Mutating a minibinder against FMN-dependent NADH-azoreductase

The target was FMN-dependent NADH-azoreductase from Pseudomonadota.

Target sequence: MEDAPLHLSPSHLAVFQGAAPPSAELGQDIAQGGVYIDELFAADLIIIGAPMYNFSIPSQLKGWLDRVLVAGRTFRYTEQGPEGLLPKGKKVFIVSTRGGVYTGNSPVAALDHQEGLLTAALHLIGLSDVTFVRAEGLALGEDAKAAALTQAKLAIGAIAA

Starting binder sequence: SKEREKAKKEAKALLKKAFKNPKLPIILPIDKKIKLEAFKKIVEFIVEYLENGDPEFAKKLLN

Predicted complex (target, then binder):
């Protein structure tokens, strides 16, 4: 039985600070968050699918981020600011899709809160080797969509071992 | 070739795990060595799935 994580709540934060879970359901949900963190520690390679929803990431992906950004587990505070705790050398590939075009000289480039959010969150926990595989313009007609898929496949083909 | 077929099997196994529940976010943490061709096929599938949003594409791969 695999369900999406519950929304991050004050009860979750209290448990992270040492409180007992108030219910078996919350305890199981907290344990699932721990599994996500364990998977990140074990992985050499992480692939994330990130369609743009309303300039940002899907809510389910944000729910996962809320469970892997945990002080004392994946980052720590220092006098120089936060420091990621995941081991160096891990690679992240993000499949970034969008109906419009946000790269290059796009007049709406500043509205892209999808890739910036992901980069900031992943960097916080020590995942600094992040590559975006982009498909843009998917909503701009069949020719634009076909071109976007072709360009994404060429970019994938160029990835070295 | 045998190498291309092996890469397809590796990719299919990982994708089955990732798409077991289509309401979950697409996150594949990989803790074993995989062939570069299997990795590329996984990324290509994800591109096509996200572009299309077609549950039949995911079902076809997993069946």
């Amino acid at each position: 039985m695999e369900d999406a994580p519950l929304h991050l709540s004050p009860s979750h934060l209290a448990v992270f600070q040492g409180a007992a879970p108030p219910s078996a359901e919350l305890g199981q949900d907290i344990a699932q968050g721990g599994v996500y963190i364990d998977e990140l520690f074990a992985a050499d390679l992480i692939i994330i699918g990130a369609p743009m929803y309303n300039f940002s990431i899907p809510s389910q992906l944000k729910g996962w981020l809320d469970r892997v950004l945990v002080a004392g587990r994946t980052f720590r505070y220092t006098e120089q600011g936060p420091e990621g705790l995941l081991p160096k050398g891990k690679k992240v590939f993000i499949v970034s899709t969008r109906g419009g075009v946000y790269t290059g000289n796009s007049p709406v480039a500043a509205l892209d809160h999808q890739e910036g959010l992901l980069t900031a969150a992943l960097h916080l926990i020590g995942l600094s080797d992040v590559t975006f595989v982009r498909a843009e313009g998917l909503a701009l007609g069949e020719d634009a969509k076909a071109a976007a898929l072709t360009q994404a496949k060429l970019a994938i083909g160029a990835i070295a071992a | 070739s045998k190498e291309r077929e092996k890469a397809k099997k590796e990719a299919k196994a990982l994708l089955k795990k990732a798409f077991k529940n289509p309401k979950l976010p697409i996150i594949l943490p990989i803790d074993k060595k995989i062939k570069l061709e299997a990795f590329k096929k996984i990324v290509e599938f994800i591109v096509e799935y996200l572009e299309n949003g077609d549950p039949e594409f995911a079902k076809k791969l997993l069946n």

All structures and binding outcomes here were predicted by computer, and none was measured.

With Lys20Trp and Pro29Leu, the binder was predicted to bind less tightly than the starting design, which remained the running best. On the binder's strand, Leu29 kept proline's contact with target Glu39 and added target Ala43 and Ile46. In the first helix, Trp20 lost lysine's faint contact with target Glu2, and neighbouring Asn21 lost its hydrogen bond to that residue's backbone. These losses may have outweighed the gain.

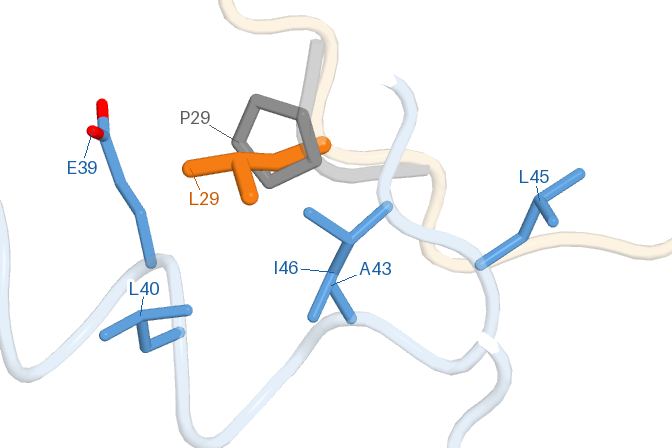
Pro29Leu near target Glu39, Ala43 and Ile46, with the old side chain in gray, the new one in orange and the target's residues in blue. Each close-up shows one of several predicted models, with close polar atoms joined by dashes; the text goes by what most predictions agree on, which may be fewer bonds.

Predicted affinity following Ile30Trp and Phe39Trp fell far below that of the running best. Binder Ile30 had made backbone hydrogen bonds with target Asp44 and Leu45, while Phe39, in the second helix, had nestled among target Leu45, Ile47, Phe93 and Ile159. The binder shifted, placing Trp30 by target Tyr53 and Gln60 and Trp39 by target Ile47, Gly49 and Val95. The paired indole rings were probably too bulky for the original fit.

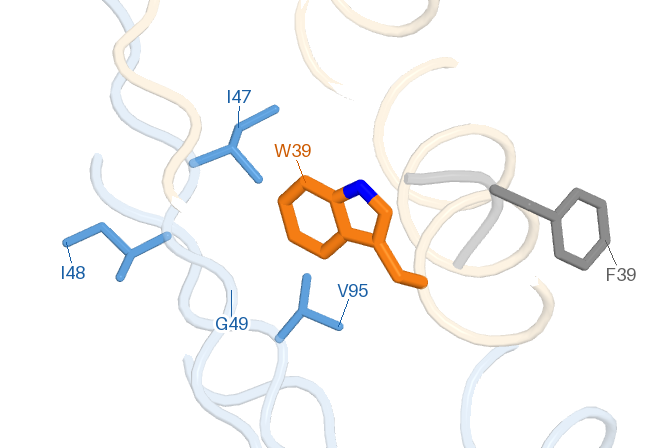
Phe39Trp near target Ile47, Gly49 and Val95, with the old binder laid onto the new pose.

Lys23His, Lys40Gln and Leu50Thr together seemed unfavorable to binding in the model. Binder His23, like lysine, only grazed target Gln60. In the second helix, Gln40 lost lysine's hydrogen bonds to the backbone of target Gly157 and Ile159. Thr50 hydrogen-bonded to target Thr97 but gave up leucine's contacts with target Gly49 and Val95, suggesting that a small polar group replaced the hydrophobic cover poorly.

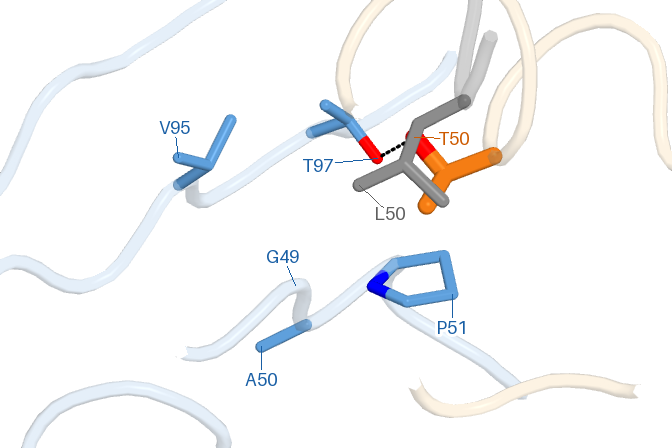
Leu50Thr beside target Gly49, Pro51, Val95 and Thr97.

The variant carrying Ile27Phe and Leu28Lys was classed as strongly affinity-reducing in the prediction. Binder Ile27 had rested against target Leu61 and Trp64, and Leu28 had paired its backbone with target Ile47. The model could not place the new binder reliably, so no new contacts could be read. A larger ring and a charge may have been too much for this hydrophobic stretch of strand.

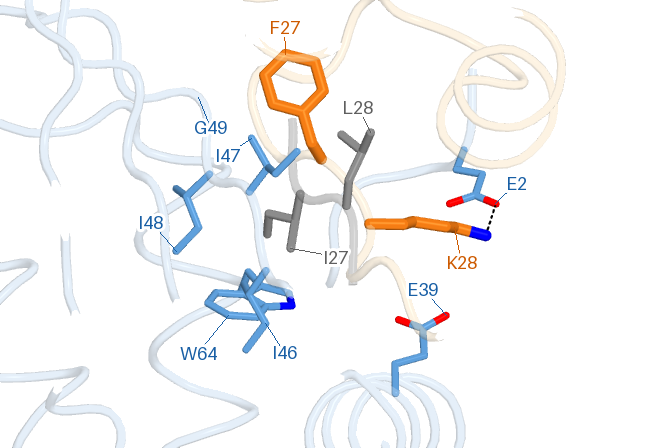
Ile27Phe and Leu28Lys near target Ile47, Ile48 and Trp64.

With Asn21Asp and Val43Ile, the binder was predicted to bind about as tightly as before, and the running best stood. In the second helix, Ile43 kept valine's contacts with target Val133 and Ile156 and reached target Ile47 and Phe93. Binder Asp21 lost the hydrogen bond to target Glu2, perhaps through repulsion between like charges. The gain and loss may have cancelled.

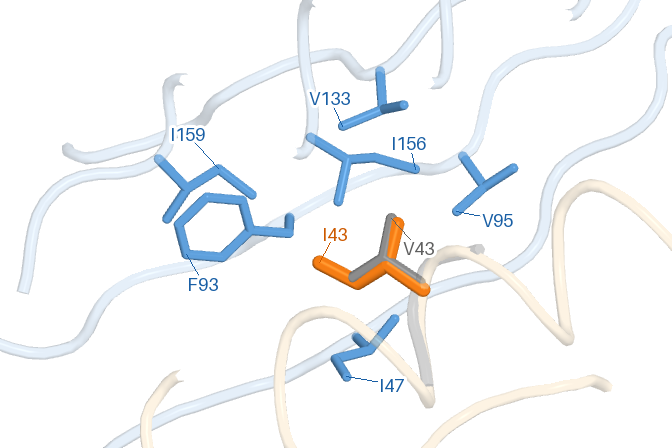
Val43Ile among target Ile47, Phe93, Val133 and Ile156.

Computed affinity decreased after Pro25Val, Ile27Leu and Pro29Asn. Binder Val25 added target Pro58 to proline's contacts with Gln60 and Leu61, and Asn29 hydrogen-bonded to the backbone of target Glu39. However, Leu27 kept target Trp64 but lost Leu61, and the binder's preceding loop let go of target Glu2 and Ala4. Removing both prolines and the strand-favoring isoleucine may have loosened this segment.

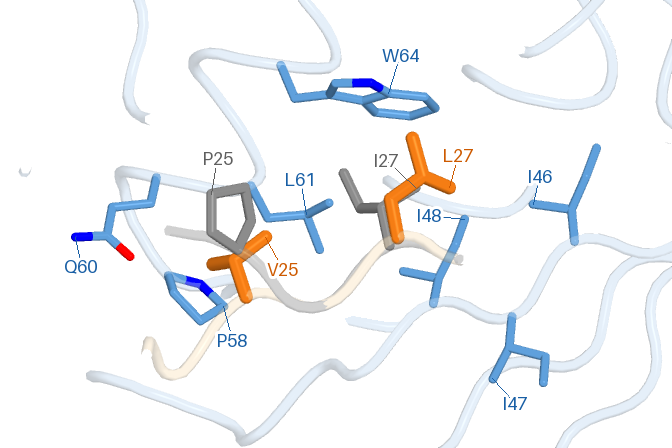
Ile27Leu and Pro25Val near target Pro58, Gln60, Leu61 and Trp64.

Asp31Glu and Ile46Gln, placed in the running best, were predicted to be very unfavorable to binding. Glu31, just past the binder's strand, touched target Ala42 as aspartate had. Gln46, in the second helix, stayed against target Val95 and added a hydrogen bond to the backbone of target Gly49. That bond probably did not repay the cost of putting an amide in hydrophobic surroundings.

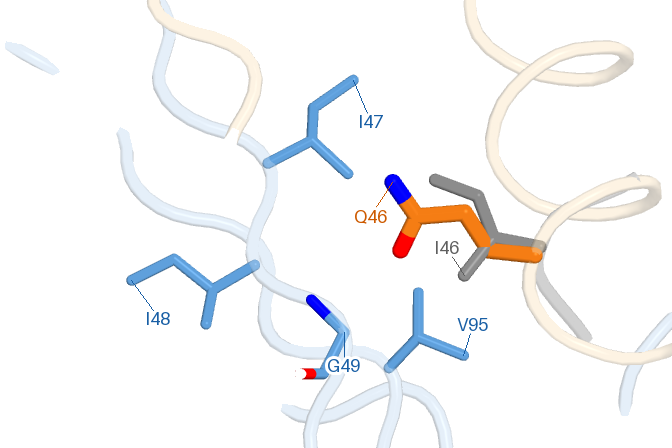
Ile46Gln near target Ile47, Gly49 and Val95.

The prediction classed the pair Ile26Ser and Leu50Phe as affinity-reducing. Binder Ser26 preserved the backbone pairing with target Gly49 but lost isoleucine's packing there. Phe50 touched target Gly49 and Pro51 but, unlike leucine, missed Val95 and Thr97. Both mutations thus thinned the packing around this target strand, a plausible cause of the decline.

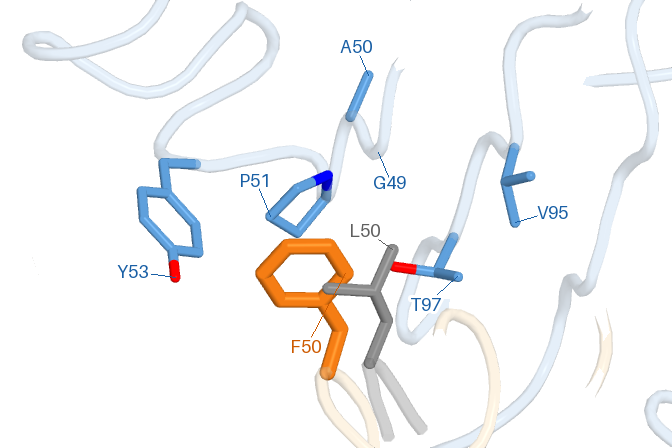
Leu50Phe near target Gly49, Pro51, Val95 and Thr97.

With Leu24Arg, Asp31Ser and Phe39Tyr, the modelled binder held the target less tightly. In the binder's loops, Arg24 traded target Ala4 for Asp3, and Ser31 stayed against target Ala42. Tyr39 kept most of phenylalanine's partners but lost target Ile47. Its hydroxyl may have suited that nonpolar pocket poorly, although the variant did not isolate it.

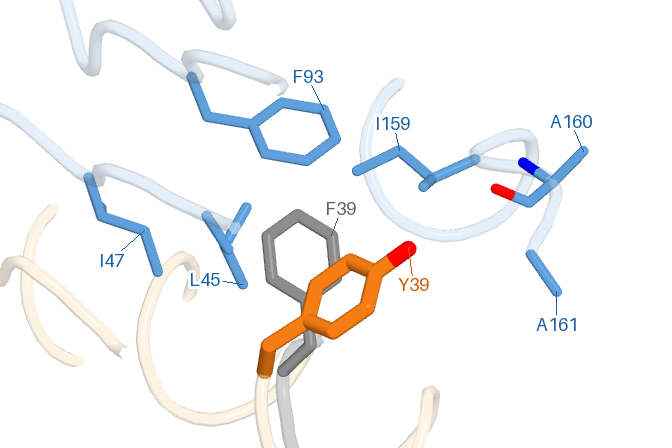
Phe39Tyr among target Leu45, Ile47, Phe93 and Ile159.

Predicted affinity was roughly maintained following Lys23Tyr, Leu28Phe and Leu50Trp, and the mutations were not kept. Binder Tyr23 hydrogen-bonded to target Tyr53 and lay against Pro58 and Gln60, where lysine had made little contact. Trp50 kept leucine's partners except target Val95. Phe28 paired its backbone with target Asp44 and Leu45 instead of Ile47, suggesting that the binder's strand had slid into a different, comparably good register.

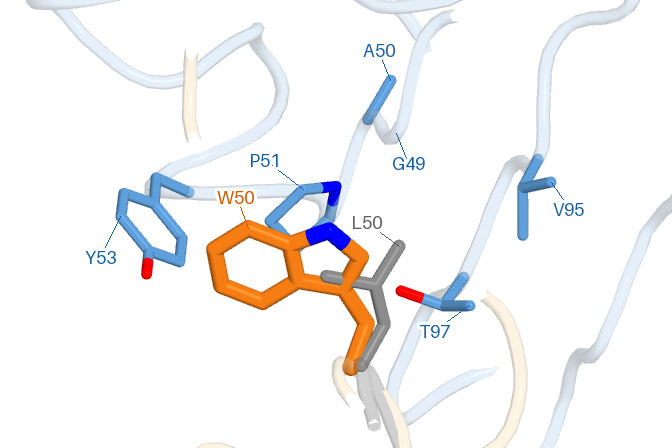
Leu50Trp near target Gly49, Pro51, Tyr53 and Thr97.

Ile42Asn, Glu44Asn and Val47Phe together appeared highly unfavorable to binding, and the model found no dependable placement for the binder. In its second helix, Ile42 had touched target Ile47, Glu44 target Ile156, and Val47 target Val95 and Ala152. Polarity at position 42 or crowding at 47 could have been responsible, but there were no new contacts to check.

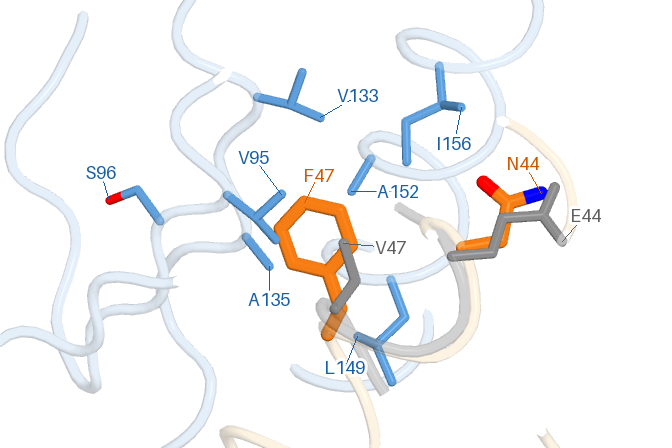
Val47Phe and Glu44Asn near target Val95, Ala152 and Ile156.

The variant with Pro29Ala and Val47Ile was classed as affinity-enhancing in the prediction and became the running best. Binder Ala29 touched target Glu39 as proline had. Binder Ile47 kept target Val95 but lost Ala152, while nearby Val43 gained target Val95. The contacts did not clearly explain the improvement. Alanine may have suited the strand better than the rigid proline, or isoleucine may have seated the helix better.

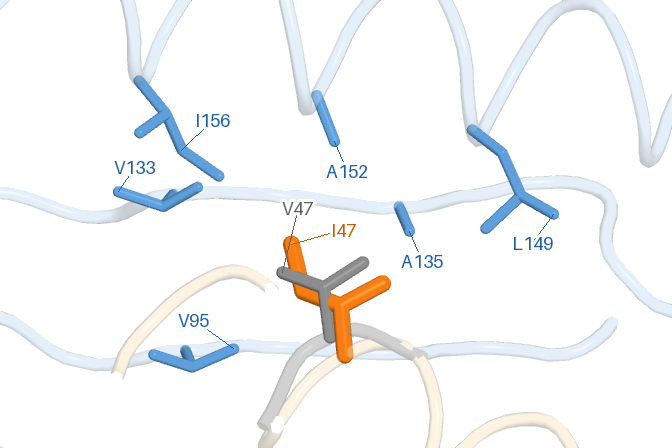
Val47Ile near target Val95, Leu149 and Ala152.

With Leu24Thr, Ile26Thr and Phe39Trp, the binder was predicted to bind far less tightly than the new running best. Binder Thr24 only skimmed the target's N-terminal loop, where leucine had rested on Ala4. Thr26 kept its backbone bond to target Gly49 but lost the packing, as serine had. Trp39, like tyrosine, lost target Ile47. Weaker hydrophobic contact at these sites probably added up.

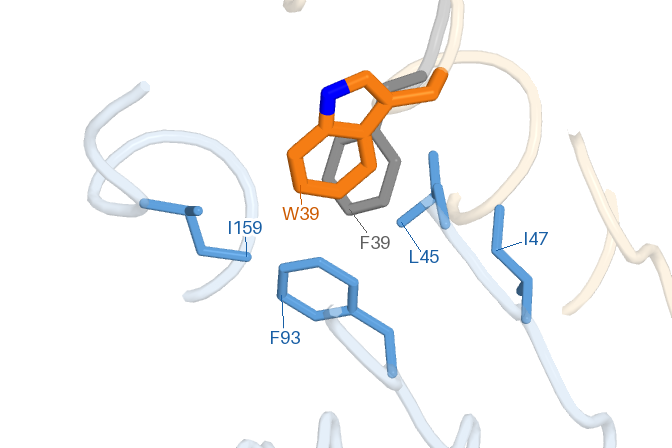
Phe39Trp among target Leu45, Ile47, Phe93 and Ile159.

Computed affinity dropped sharply following Ile27Pro and Asp31Asn. Binder Asn31 still touched target Ala42, and Pro27 even added target Ile48 to isoleucine's contacts with Leu61 and Trp64. Yet adjacent Ile26 lost both its backbone bond and its packing with target Gly49. Proline restricts the backbone and has no amide hydrogen, so it probably distorted the middle of the binder's strand.

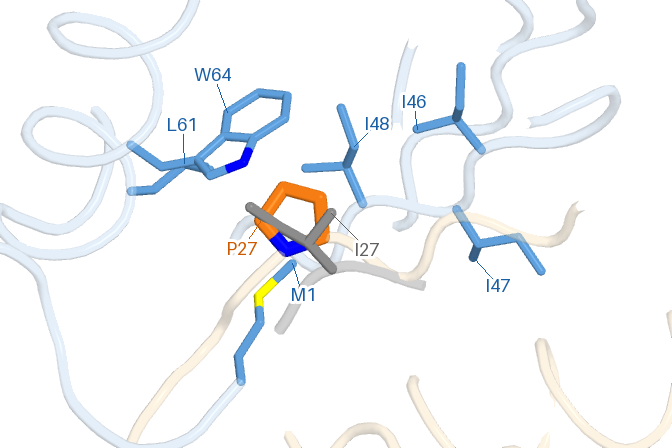
Ile27Pro near target Ile48, Leu61 and Trp64.

Ala29Pro, Asp31Ser and Ile47Val seemed unfavorable to binding in the model. Binder Pro29 still touched target Glu39, and Val47 regained target Ala152, but Val43 lost target Val95. Ser31 slipped off target Ala42 and merely brushed Asp44 and Leu45. Because this variant reversed both earlier accepted mutations, it supported their joint value without separating them.

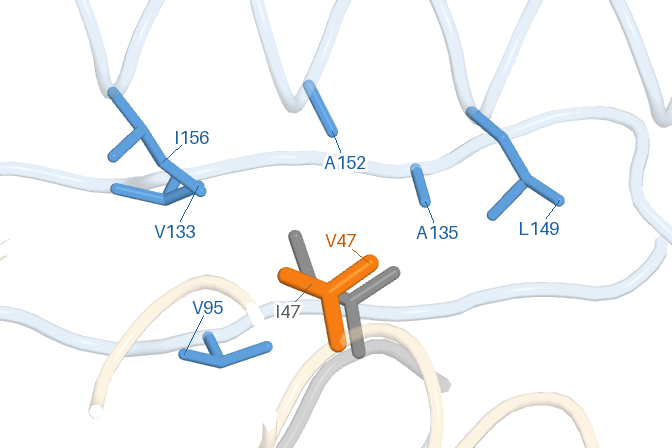
Ile47Val near target Val95, Leu149 and Ala152.

The prediction classed the combination of Asp31Ser, Lys41Ile and Phe45Leu as affinity-enhancing, and it became the running best. Binder Ser31 touched target Ala42 as aspartate had, while positions 41 and 45 in the second helix had no lasting target contact before or after. Binder Lys17 gained a salt bridge with target Glu2. Removing a negative charge near target Asp44 might have helped, but Ser31 had also appeared in weaker variants, and the cause remained uncertain.

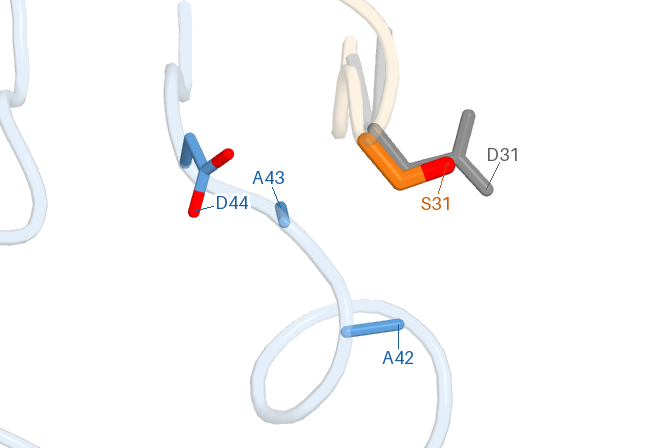
Asp31Ser beside target Ala42, Ala43 and Asp44.

With Ala29Phe and Lys40Gln, the binder was predicted to bind about as tightly as the running best, which was retained. Binder Phe29 extended beyond target Glu39 to Leu40, Ala43, Ile46 and Trp64. Gln40 kept target Ile156 but again lost the backbone hydrogen bond to target Gly157. The ring's broader packing may have offset that loss.

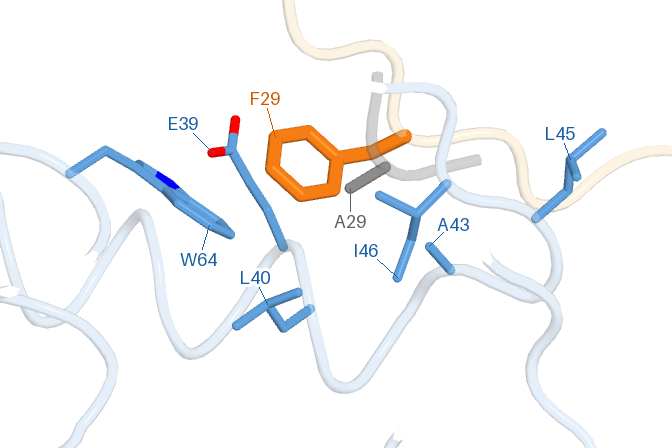
Ala29Phe among target Glu39, Leu40, Ala43, Ile46 and Trp64.

Predicted affinity decreased following Ala29Gly and Glu51Ala. Binder Gly29 lost alanine's contact with target Glu39, and Ile30 and Ile34 came away from target Leu45. In the second helix, Ala51 touched target Leu138 and Leu149 but gave up glutamate's salt bridge with target Lys145. A more flexible strand and the missing charge pair were both plausible costs.

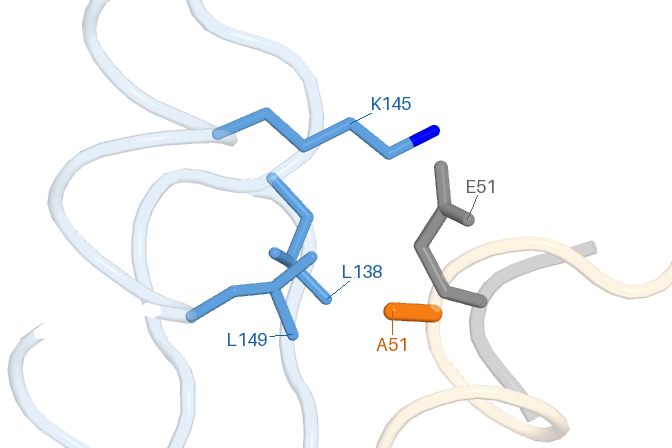
Glu51Ala near target Leu138, Lys145 and Leu149.

Pro25Asn, Ile30Leu and Ile42Ala were predicted to be strongly unfavorable to binding. Binder Leu30 preserved isoleucine's backbone bonds and its contact with target Leu45. Asn25, however, lost proline's contact with target Gln60, and Ala42 in the second helix no longer reached target Ile47. A gap in the hydrophobic interface and a looser loop may both have contributed.

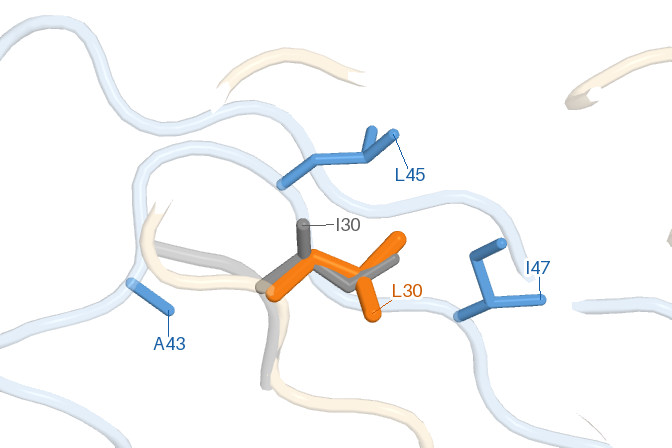
Ile30Leu near target Ala43, Leu45 and Ile47.

The best design overall carried Pro29Ala, Asp31Ser, Lys41Ile, Phe45Leu and Val47Ile. It was predicted to bind more tightly than the starting design, with a confidently modelled interface.

Final binder sequence: SKEREKAKKEAKALLKKAFKNPKLPIILAISKKIKLEAFKIIVELIIEYLENGDPEFAKKLLN

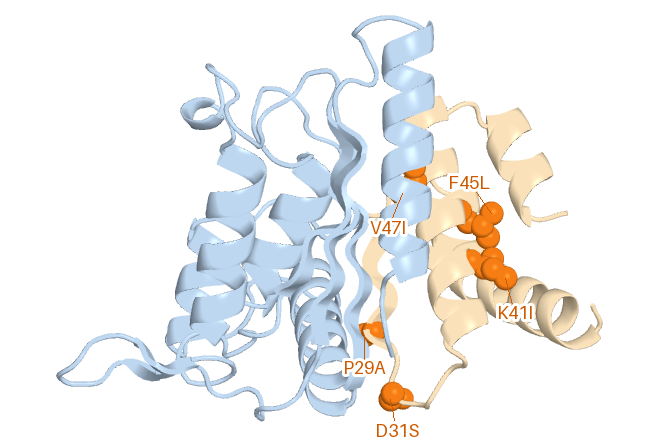
The final complex, with the target in pale blue, the binder in pale orange and the side chains that differ from the start as orange spheres.

For this target, the predictions favored a binder strand that paired through positions 26, 28 and 30 with the target's backbone from Asp44 to Gly49. They favored hydrophobic side chains along it, with isoleucine at 26 against target Gly49 and at 27 against target Leu61 and Trp64. Position 29 accommodated alanine or phenylalanine.

They also favored a nonpolar helix face over target Leu45, Ile47, Phe93, Val95 and Ile156. On the binder, that meant phenylalanine at 39, isoleucine at 42, 46 and 47, valine or isoleucine at 43, and leucine at 50. At the rim, the best design offered Lys17 to target Glu2, Lys40 to the backbone of target Gly157, and Glu51 to target Lys145.

The predictions argued against proline at binder position 27, larger rings at 39, polar residues at 26, 42, 46 or 50, and alanine at 42. Since mutations always came in groups, these preferences remained inferences. Added contacts or hydrogen bonds often brought no predicted gain, and the favored designs kept the strand pairing and hydrophobic core largely intact.